Nanobody variants against the ribonuclease P protein component

The target was the ribonuclease P protein component from Planctomycetota.

Target sequence: MKRFSFPKKKRLVSNEQFKAVLSRSRRSSNGLLILYMAENDCGYCRLGVSIGKSSGNAVVRNRLKRLLREAFRQNQHQIPAGFDYVLMISPRWSRKSNVEKNLKLPIFEQVEASLLALINSNIKD

Starting nanobody, numbered sequentially along the chain: QLQLVESGGGLVQAGGSMRLSCAASRNPRSYLWGWHRQAPGKQRELVAKIRGLRPGQADSVKGRFTISRDNTKNTVYLQMNSLKVEDTAVYYCAAVDPKSADDYWGQGTQVTVSS

Predicted starting complex, target first:
Amino acid sequence: MKRFSFPKKKRLVSNEQFKAVLSRSRRSSNGLLILYMAENDCGYCRLGVSIGKSSGNAVVRNRLKRLLREAFRQNQHQIPAGFDYVLMISPRWSRKSNVEKNLKLPIFEQVEASLLALINSNIKD
Amino acid sequence: QLQLVESGGGLVQAGGSMRLSCAASRNPRSYLWGWHRQAPGKQRELVAKIRGLRPGQADSVKGRFTISRDNTKNTVYLQMNSLKVEDTAVYYCAAVDPKSADDYWGQGTQVTVSS
Repeated sequence: MKRFSFPKKKRLVSNEQFKAVLSRSRRSSNGLLILYMAENDCGYCRLGVSIGKSSGNAVVRNRLKRLLREAFRQNQHQIPAGFDYVLMISPRWSRKSNVEKNLKLPIFEQVEASLLALINSNIKD
Repeated sequence: QLQLVESGGGLVQAGGSMRLSCAASRNPRSYLWGWHRQAPGKQRELVAKIRGLRPGQADSVKGRFTISRDNTKNTVYLQMNSLKVEDTAVYYCAAVDPKSADDYWGQGTQVTVSS
């Protein structure tokens, strides 16, 4: 059993789910991430990750999705329950990357630090 | 603009201890600080990290290495105990600004553990 399990019910995957969260959420962003955060009725955290084609090819996008999911999964204990979260890559990060062939991937520590900073800013505001 | 300089590396016998230092030109409290290492022929790996007062470490060094920071000296430390030959690597200090996601790296210090 994994210590920080993240079962399928905690994942937002359909376009309908994403649209519903985005329509009622608070938006914040920083140099790496955009965070949408909305209350839910299920009591536990749900996470959706949406990476646009401007972030790179399918391999790069899948690596970004895994990094974001892992950062969220490892930090669930300090992320408020009862909310839906949608994560995207900030245009500020996309502008720092080279043209599509040389897109720079963040390391896990950059993703983790950025995620927690956004979570904390939404709690205080 | 943030500059990091590692020191304290060198030769040490297996089972011994060593403390690495990372002198920083600034010491922003919100940054994520960490130590990474790269052994010959291997990828760089995170060894330990600290954000605020929350330290963390890799499984491969669990219980043997401790990261700490001294805000009065703008310095981050890595205390390495019970050293093994496989701990031989170049050790890098790193910092991440959580707002910009910019990362900053030192030039590295060599640690060699001999039997």

Every structure and effect reported here was computed, not measured.

(1) The starting binder, the initial reference, was given glycine in place of Ala101, and a large impairment of binding was predicted. In CDR3, Ala101 had rested against target Leu32 and Trp93 while its backbone hydrogen-bonded to target Gln110. The variant could not be placed reliably on the target. Losing the methyl group probably removed a hydrophobic contact and loosened the loop.

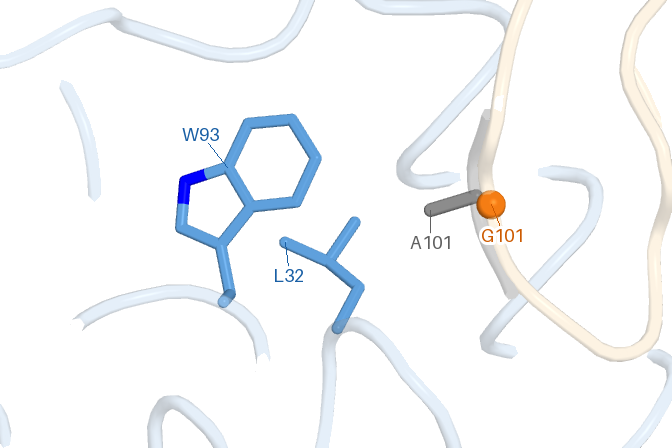
Glycine (orange) in place of Ala101 (gray), overlaid on the reference pose, with target Leu32 and Trp93 (blue). The close-ups each come from a single predicted structure, whose polar contacts are dashed; the discussion ignores those that don't recur across predictions.

(2) With histidine in place of Ala101, the binder was predicted to bind far less strongly. No dependable binding mode replaced the alanine's fit against target Leu32 and Trp93. Together with the glycine result, this suggested a site that accommodated a methyl group but not a bulky, polar ring.

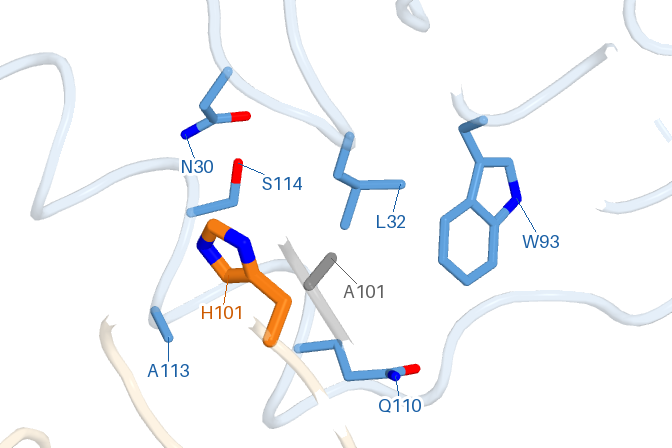
Histidine in place of Ala101, with target Asn30, Leu32, Trp93 and Gln110.

(3) Leucine in place of Arg54 had an approximately neutral effect on predicted binding, and the reference was unchanged. The CDR2 arginine had hydrogen-bonded to target Gln78, which leucine only grazed. That bond apparently contributed little, as is common for polar contacts that compete with water.

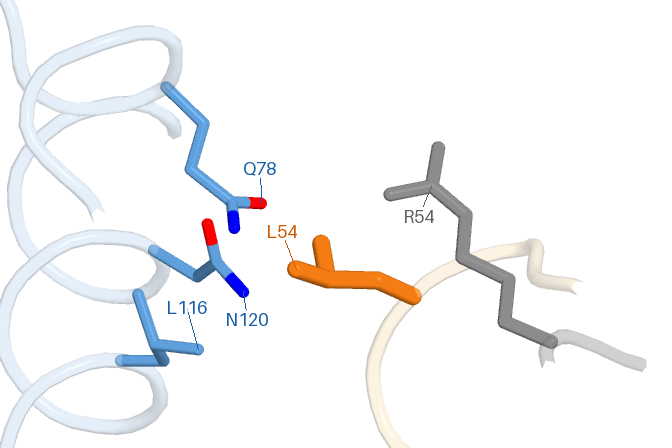
Leucine in place of Arg54, with the reference overlaid on the variant's pose, beside target Gln78, Leu116 and Asn120.

(4) Glutamate in place of Arg51, methionine in place of Ser100 and asparagine in place of Asp102 were together predicted to be far worse. Arg51 had lain against target Leu116, Ser100 had brushed target Gly31 and Lys96, and Asp102 had formed a salt bridge with that lysine. The variant's position was uncertain. Neutralizing the aspartate was one plausible cost, but the mutations could not be assessed separately.

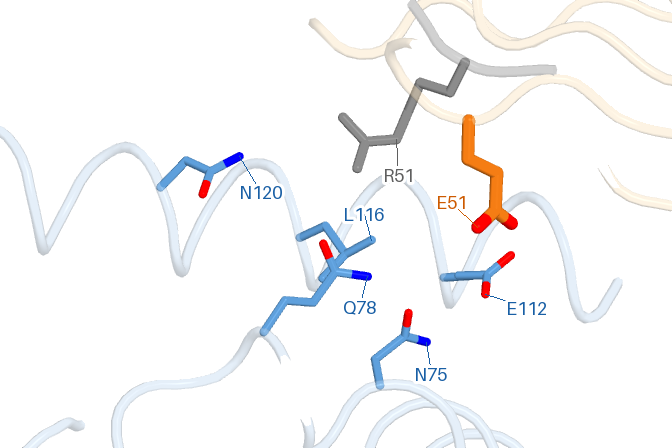
Glutamate in place of Arg51, overlaid on the reference pose, with target Gln78, Glu112 and Leu116.

(5) The binder received arginine in place of Leu32, tyrosine in place of Arg51 and serine in place of Arg54. A large predicted impairment followed, with no well-defined complex. In the reference, these binder residues had contacted target Glu109 and Ala113, Leu116, and Gln78, respectively. A long, charged side chain may have fitted poorly where the CDR1 leucine had been, although its contribution was not isolated.

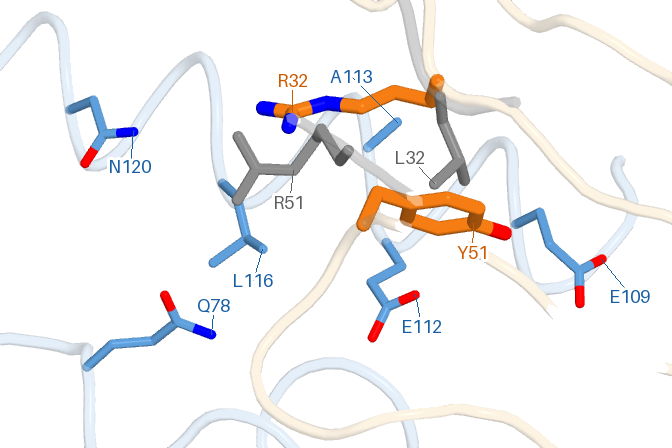
Tyrosine in place of Arg51 and arginine in place of binder Leu32, overlaid on the reference pose, with target Glu109, Ala113 and Leu116.

(6) With glutamine in place of Ser100, the binder was expected to bind far less strongly. The serine had made only glancing contact with target Gly31 and Lys96, yet the variant had no reliable placement. Those contacts did not explain so large a loss; possibly a long side chain disturbed this part of CDR3.

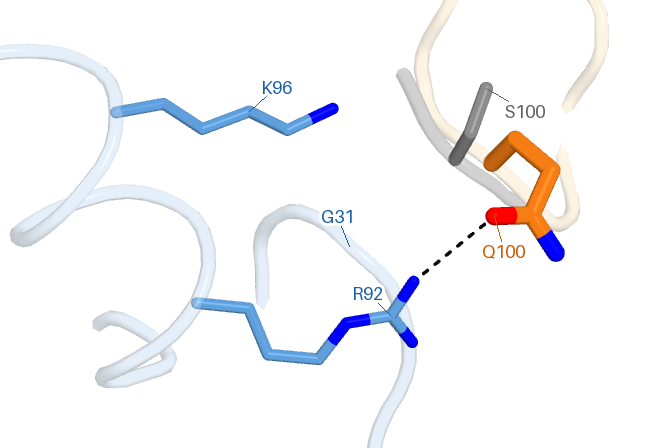
Glutamine in place of Ser100, with target Gly31, Arg92 and Lys96.

(7) The effect of leucine in place of Lys49 was strongly unfavorable for predicted binding. This CDR2 lysine had formed a salt bridge with target Glu112, and without it no convincing complex emerged. Leucine offered neither the charge nor the reach to pair with the carboxylate, which suggested that the ion pair helped anchor the binder.

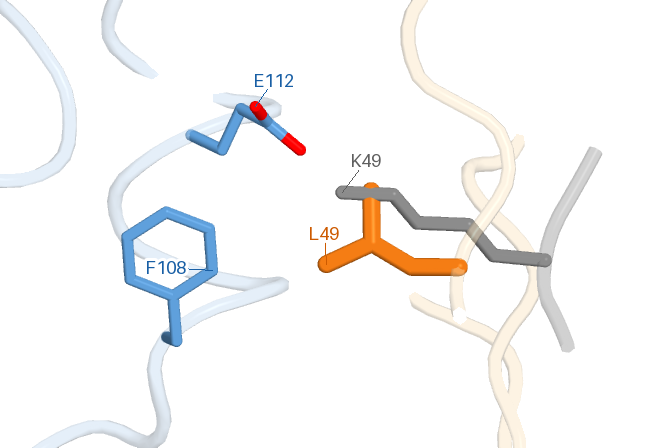
Leucine in place of Lys49, with target Phe108 and Glu112.

(8) For histidine in place of Val96, threonine in place of Lys99 and glutamine in place of Asp102, the prediction was far worse. Binder Val96 had sat against target Gln110 and Ala113, Lys99 had shared a backbone hydrogen bond with target Gly31, and Asp102 had paired with target Lys96. The new contacts could not be assigned with confidence. Crowding at the valine site and loss of the salt bridge were both possible causes.

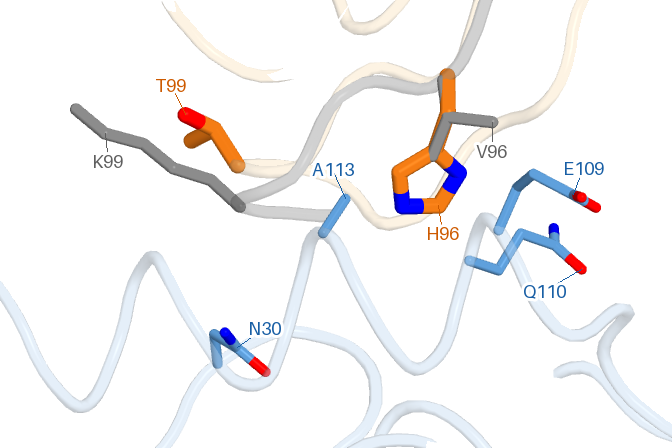
Histidine in place of Val96 and threonine in place of Lys99, overlaid on the reference pose, with target Asn30, Glu109, Gln110 and Ala113.

(9) The binder was given leucine in place of Lys49, histidine in place of Arg51 and lysine in place of Arg54. Predicted binding was severely impaired. The original residues had engaged target Glu112, Leu116 and Gln78, respectively, whereas the variant had no dependable orientation. The leucine mutation had caused a large loss alone in variant 7, so little could be inferred about the other two.

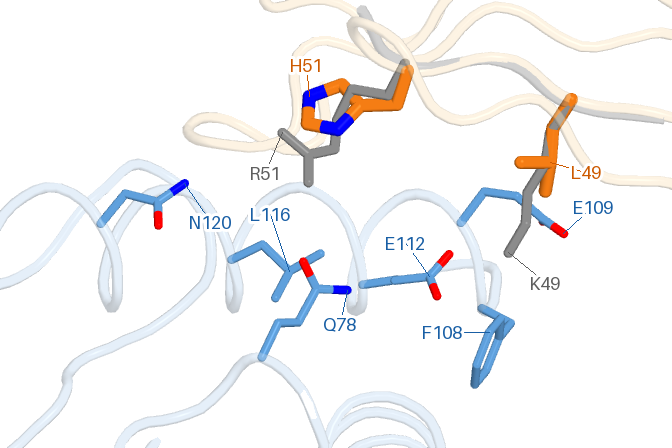
Histidine in place of Arg51 and leucine in place of Lys49, overlaid on the reference pose, with target Gln78, Glu112 and Leu116.

(10) With leucine in place of Asp103, the binder was predicted to bind far more strongly. The CDR3 aspartate had contacted target Gln110; leucine retained that contact and also reached target Ile107. Exchanging a carboxylate, which is costly to bury, for a nonpolar partner to the isoleucine probably explained the gain. This variant became the reference.

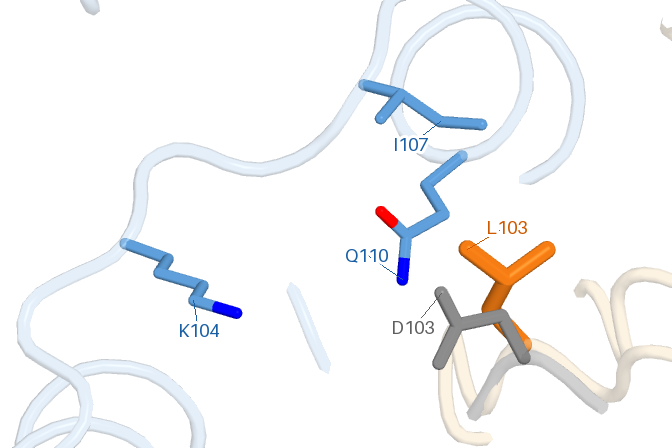
Leucine in place of Asp103, with target Lys104, Ile107 and Gln110.

(11) Aspartate in place of Lys99 had a favorable effect on predicted binding. Both residues made the same main-chain hydrogen bond with target Gly31, so direct contacts did not account for the difference. A negative charge may have better suited a target rich in lysine and arginine. The mutation joined Leu103 in the reference.

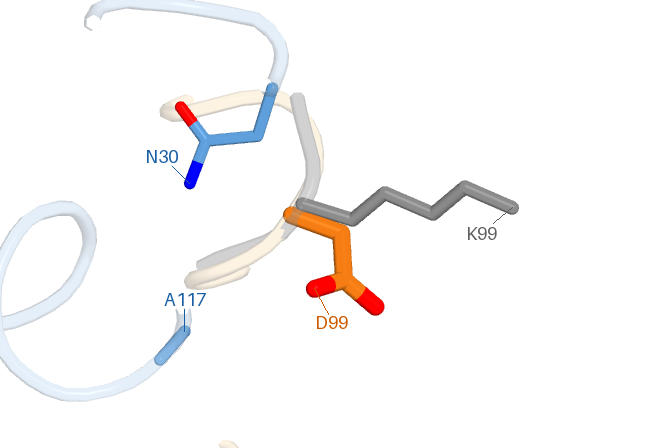
Aspartate in place of Lys99, with target Asn30 and Ala117.

(12) Asparagine in place of binder Leu32, arginine in place of Lys49 and tyrosine in place of Arg51 were computed to be far worse. The leucine had contacted target Glu109, whereas asparagine met target Ala113. Arg49 preserved the salt bridge to target Glu112. In this reference, Arg51 had hydrogen-bonded to target Gln78 and leaned on target Leu116, but tyrosine only skimmed target Asn75, His77, Gln78 and Glu112. Poorer nonpolar packing was a plausible cause, though no single mutation could be blamed.

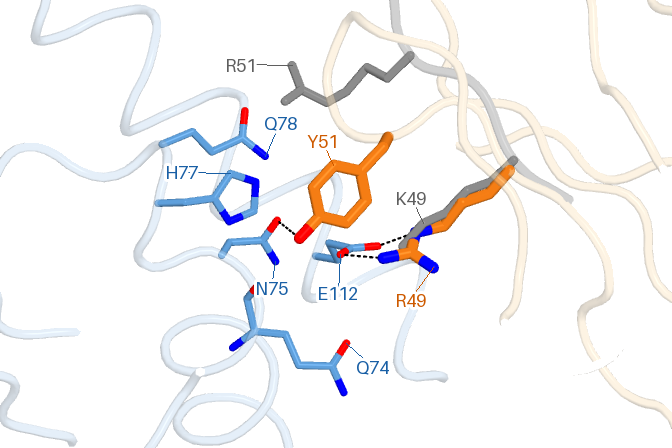
Tyrosine in place of Arg51 and arginine in place of Lys49, with the reference overlaid on the variant's pose, beside target Asn75, His77, Gln78 and Glu112.

(13) The binder received threonine in place of Ser100, with essentially no net effect on predicted binding. In this reference the serine's backbone hydrogen-bonded to target Lys96, and threonine did likewise. Given the earlier glutamine result, the position appeared to tolerate short hydroxyl side chains better than longer ones. Serine was retained.

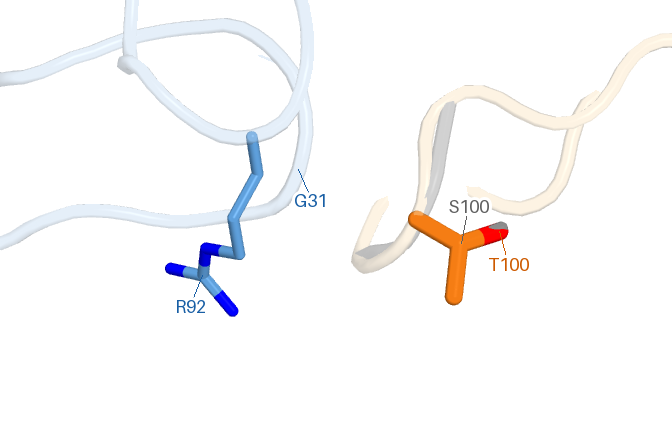
Threonine in place of Ser100, with target Gly31 and Arg92.

(14) With methionine in place of Trp33, phenylalanine in place of Arg51 and aspartate in place of Leu53, the binder was expected to bind more strongly. Phe51 gave up the hydrogen bond to target Gln78 but lay against target Ala113 as well as Leu116, while binder Arg54 gained packing against target Gln78. Binder positions 33 and 53 made no persistent target contact before or after. The ring's cover of a nonpolar helical surface was a plausible explanation, but indirect effects of the other mutations could not be excluded. All three were carried into the reference.

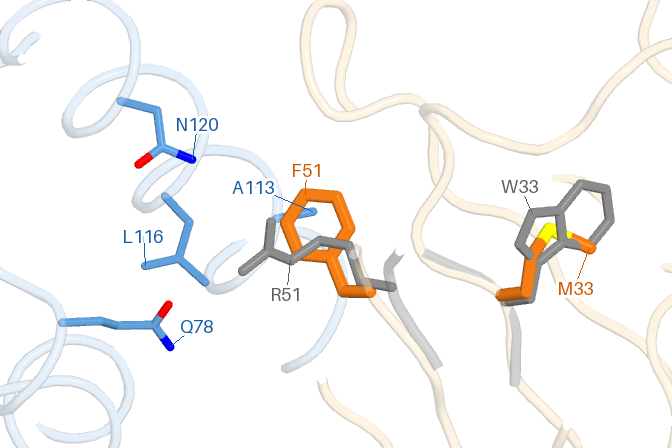
Phenylalanine in place of Arg51 and methionine in place of Trp33, with target Gln78, Ala113, Leu116 and Asn120.

(15) For methionine in place of binder Leu32, tryptophan in place of Asp102 and tyrosine in place of Leu103, the prediction was far worse. Met32 added target Glu112 to the existing contacts with Glu109 and Ala113, and Tyr103 added target Glu109 to those with Ile107 and Gln110. Binder Pro98 also reached target Ala117. Trp102, however, scarcely met target Lys96, the aspartate's former salt-bridge partner. Losing that ion pair may have outweighed the wider contact, or the larger side chains may have fitted poorly.

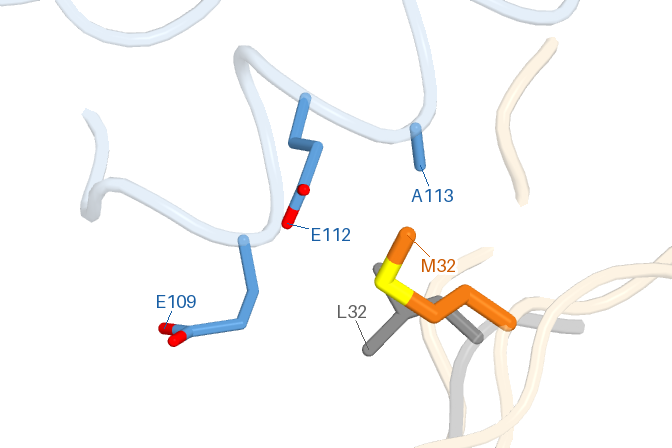
Methionine in place of binder Leu32, with target Glu109, Glu112 and Ala113.

(16) Serine in place of Arg54 was predicted to make little difference and was not adopted. In this reference the arginine had hydrogen-bonded to target His77 and rested against target Gln78, whereas serine made no lasting contact. As in variant 3, the interactions at this position appeared dispensable.

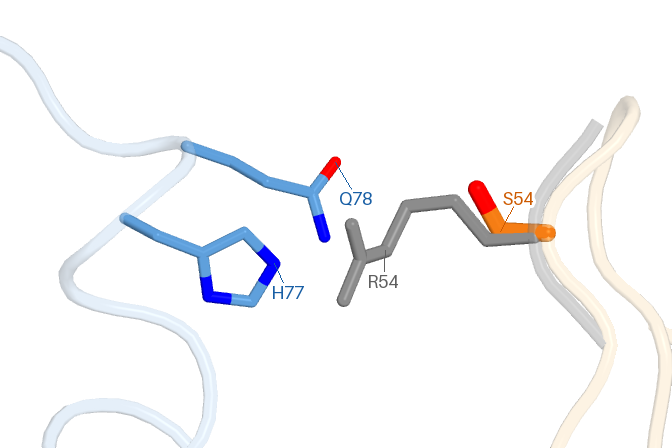
Serine in place of Arg54, with target His77 and Gln78.

The best design overall was variant 14, carrying Met33, Phe51, Asp53, Asp99 and Leu103. It was predicted to bind far better than the starting nanobody, and its interface was modelled with confidence.

Final sequence: QLQLVESGGGLVQAGGSMRLSCAASRNPRSYLMGWHRQAPGKQRELVAKIFGDRPGQADSVKGRFTISRDNTKNTVYLQMNSLKVEDTAVYYCAAVDPDSADLYWGQGTQVTVSS

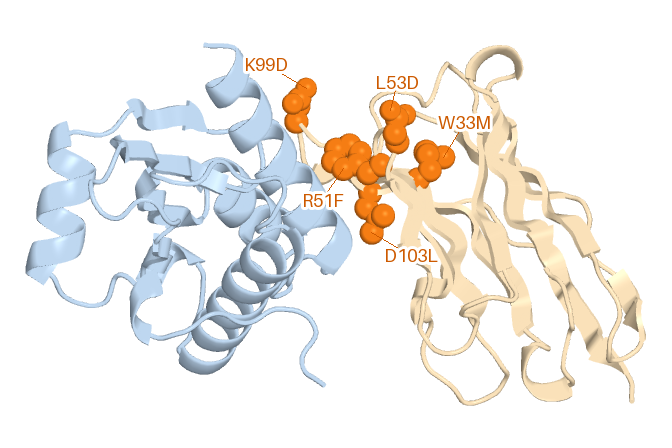
The final complex, with the target in pale blue, the binder in pale orange and the side chains that differ from the start as orange spheres.

Overall, the predictions favored nonpolar side chains along the largely helical target stretch from Ile107 to Leu116. The clearest case was binder Leu103, against target Ile107 and Gln110. Binder Leu32, Leu46, Phe51 and Val96 extended this cover across target Glu109, Ala113 and Leu116, although none was tested alone. The favored designs also kept two salt bridges, from binder Lys49 to target Glu112 and from binder Asp102 to target Lys96; only the first was probed by a single mutation.

Within CDR3, binder residues 98 to 101 made backbone hydrogen bonds to target Asn30, Gly31, Lys96 and Gln110. Here the predictions preferred aspartate to lysine at position 99, serine or threonine at 100, and alanine at 101, beside target Leu32 and Trp93. Binder position 54 was permissive. The predictions disfavored glycine or histidine at 101, a long side chain at 100, loss of the positive charge at 49, and combinations that replaced binder Leu32 or Asp102, even when contacts were gained elsewhere.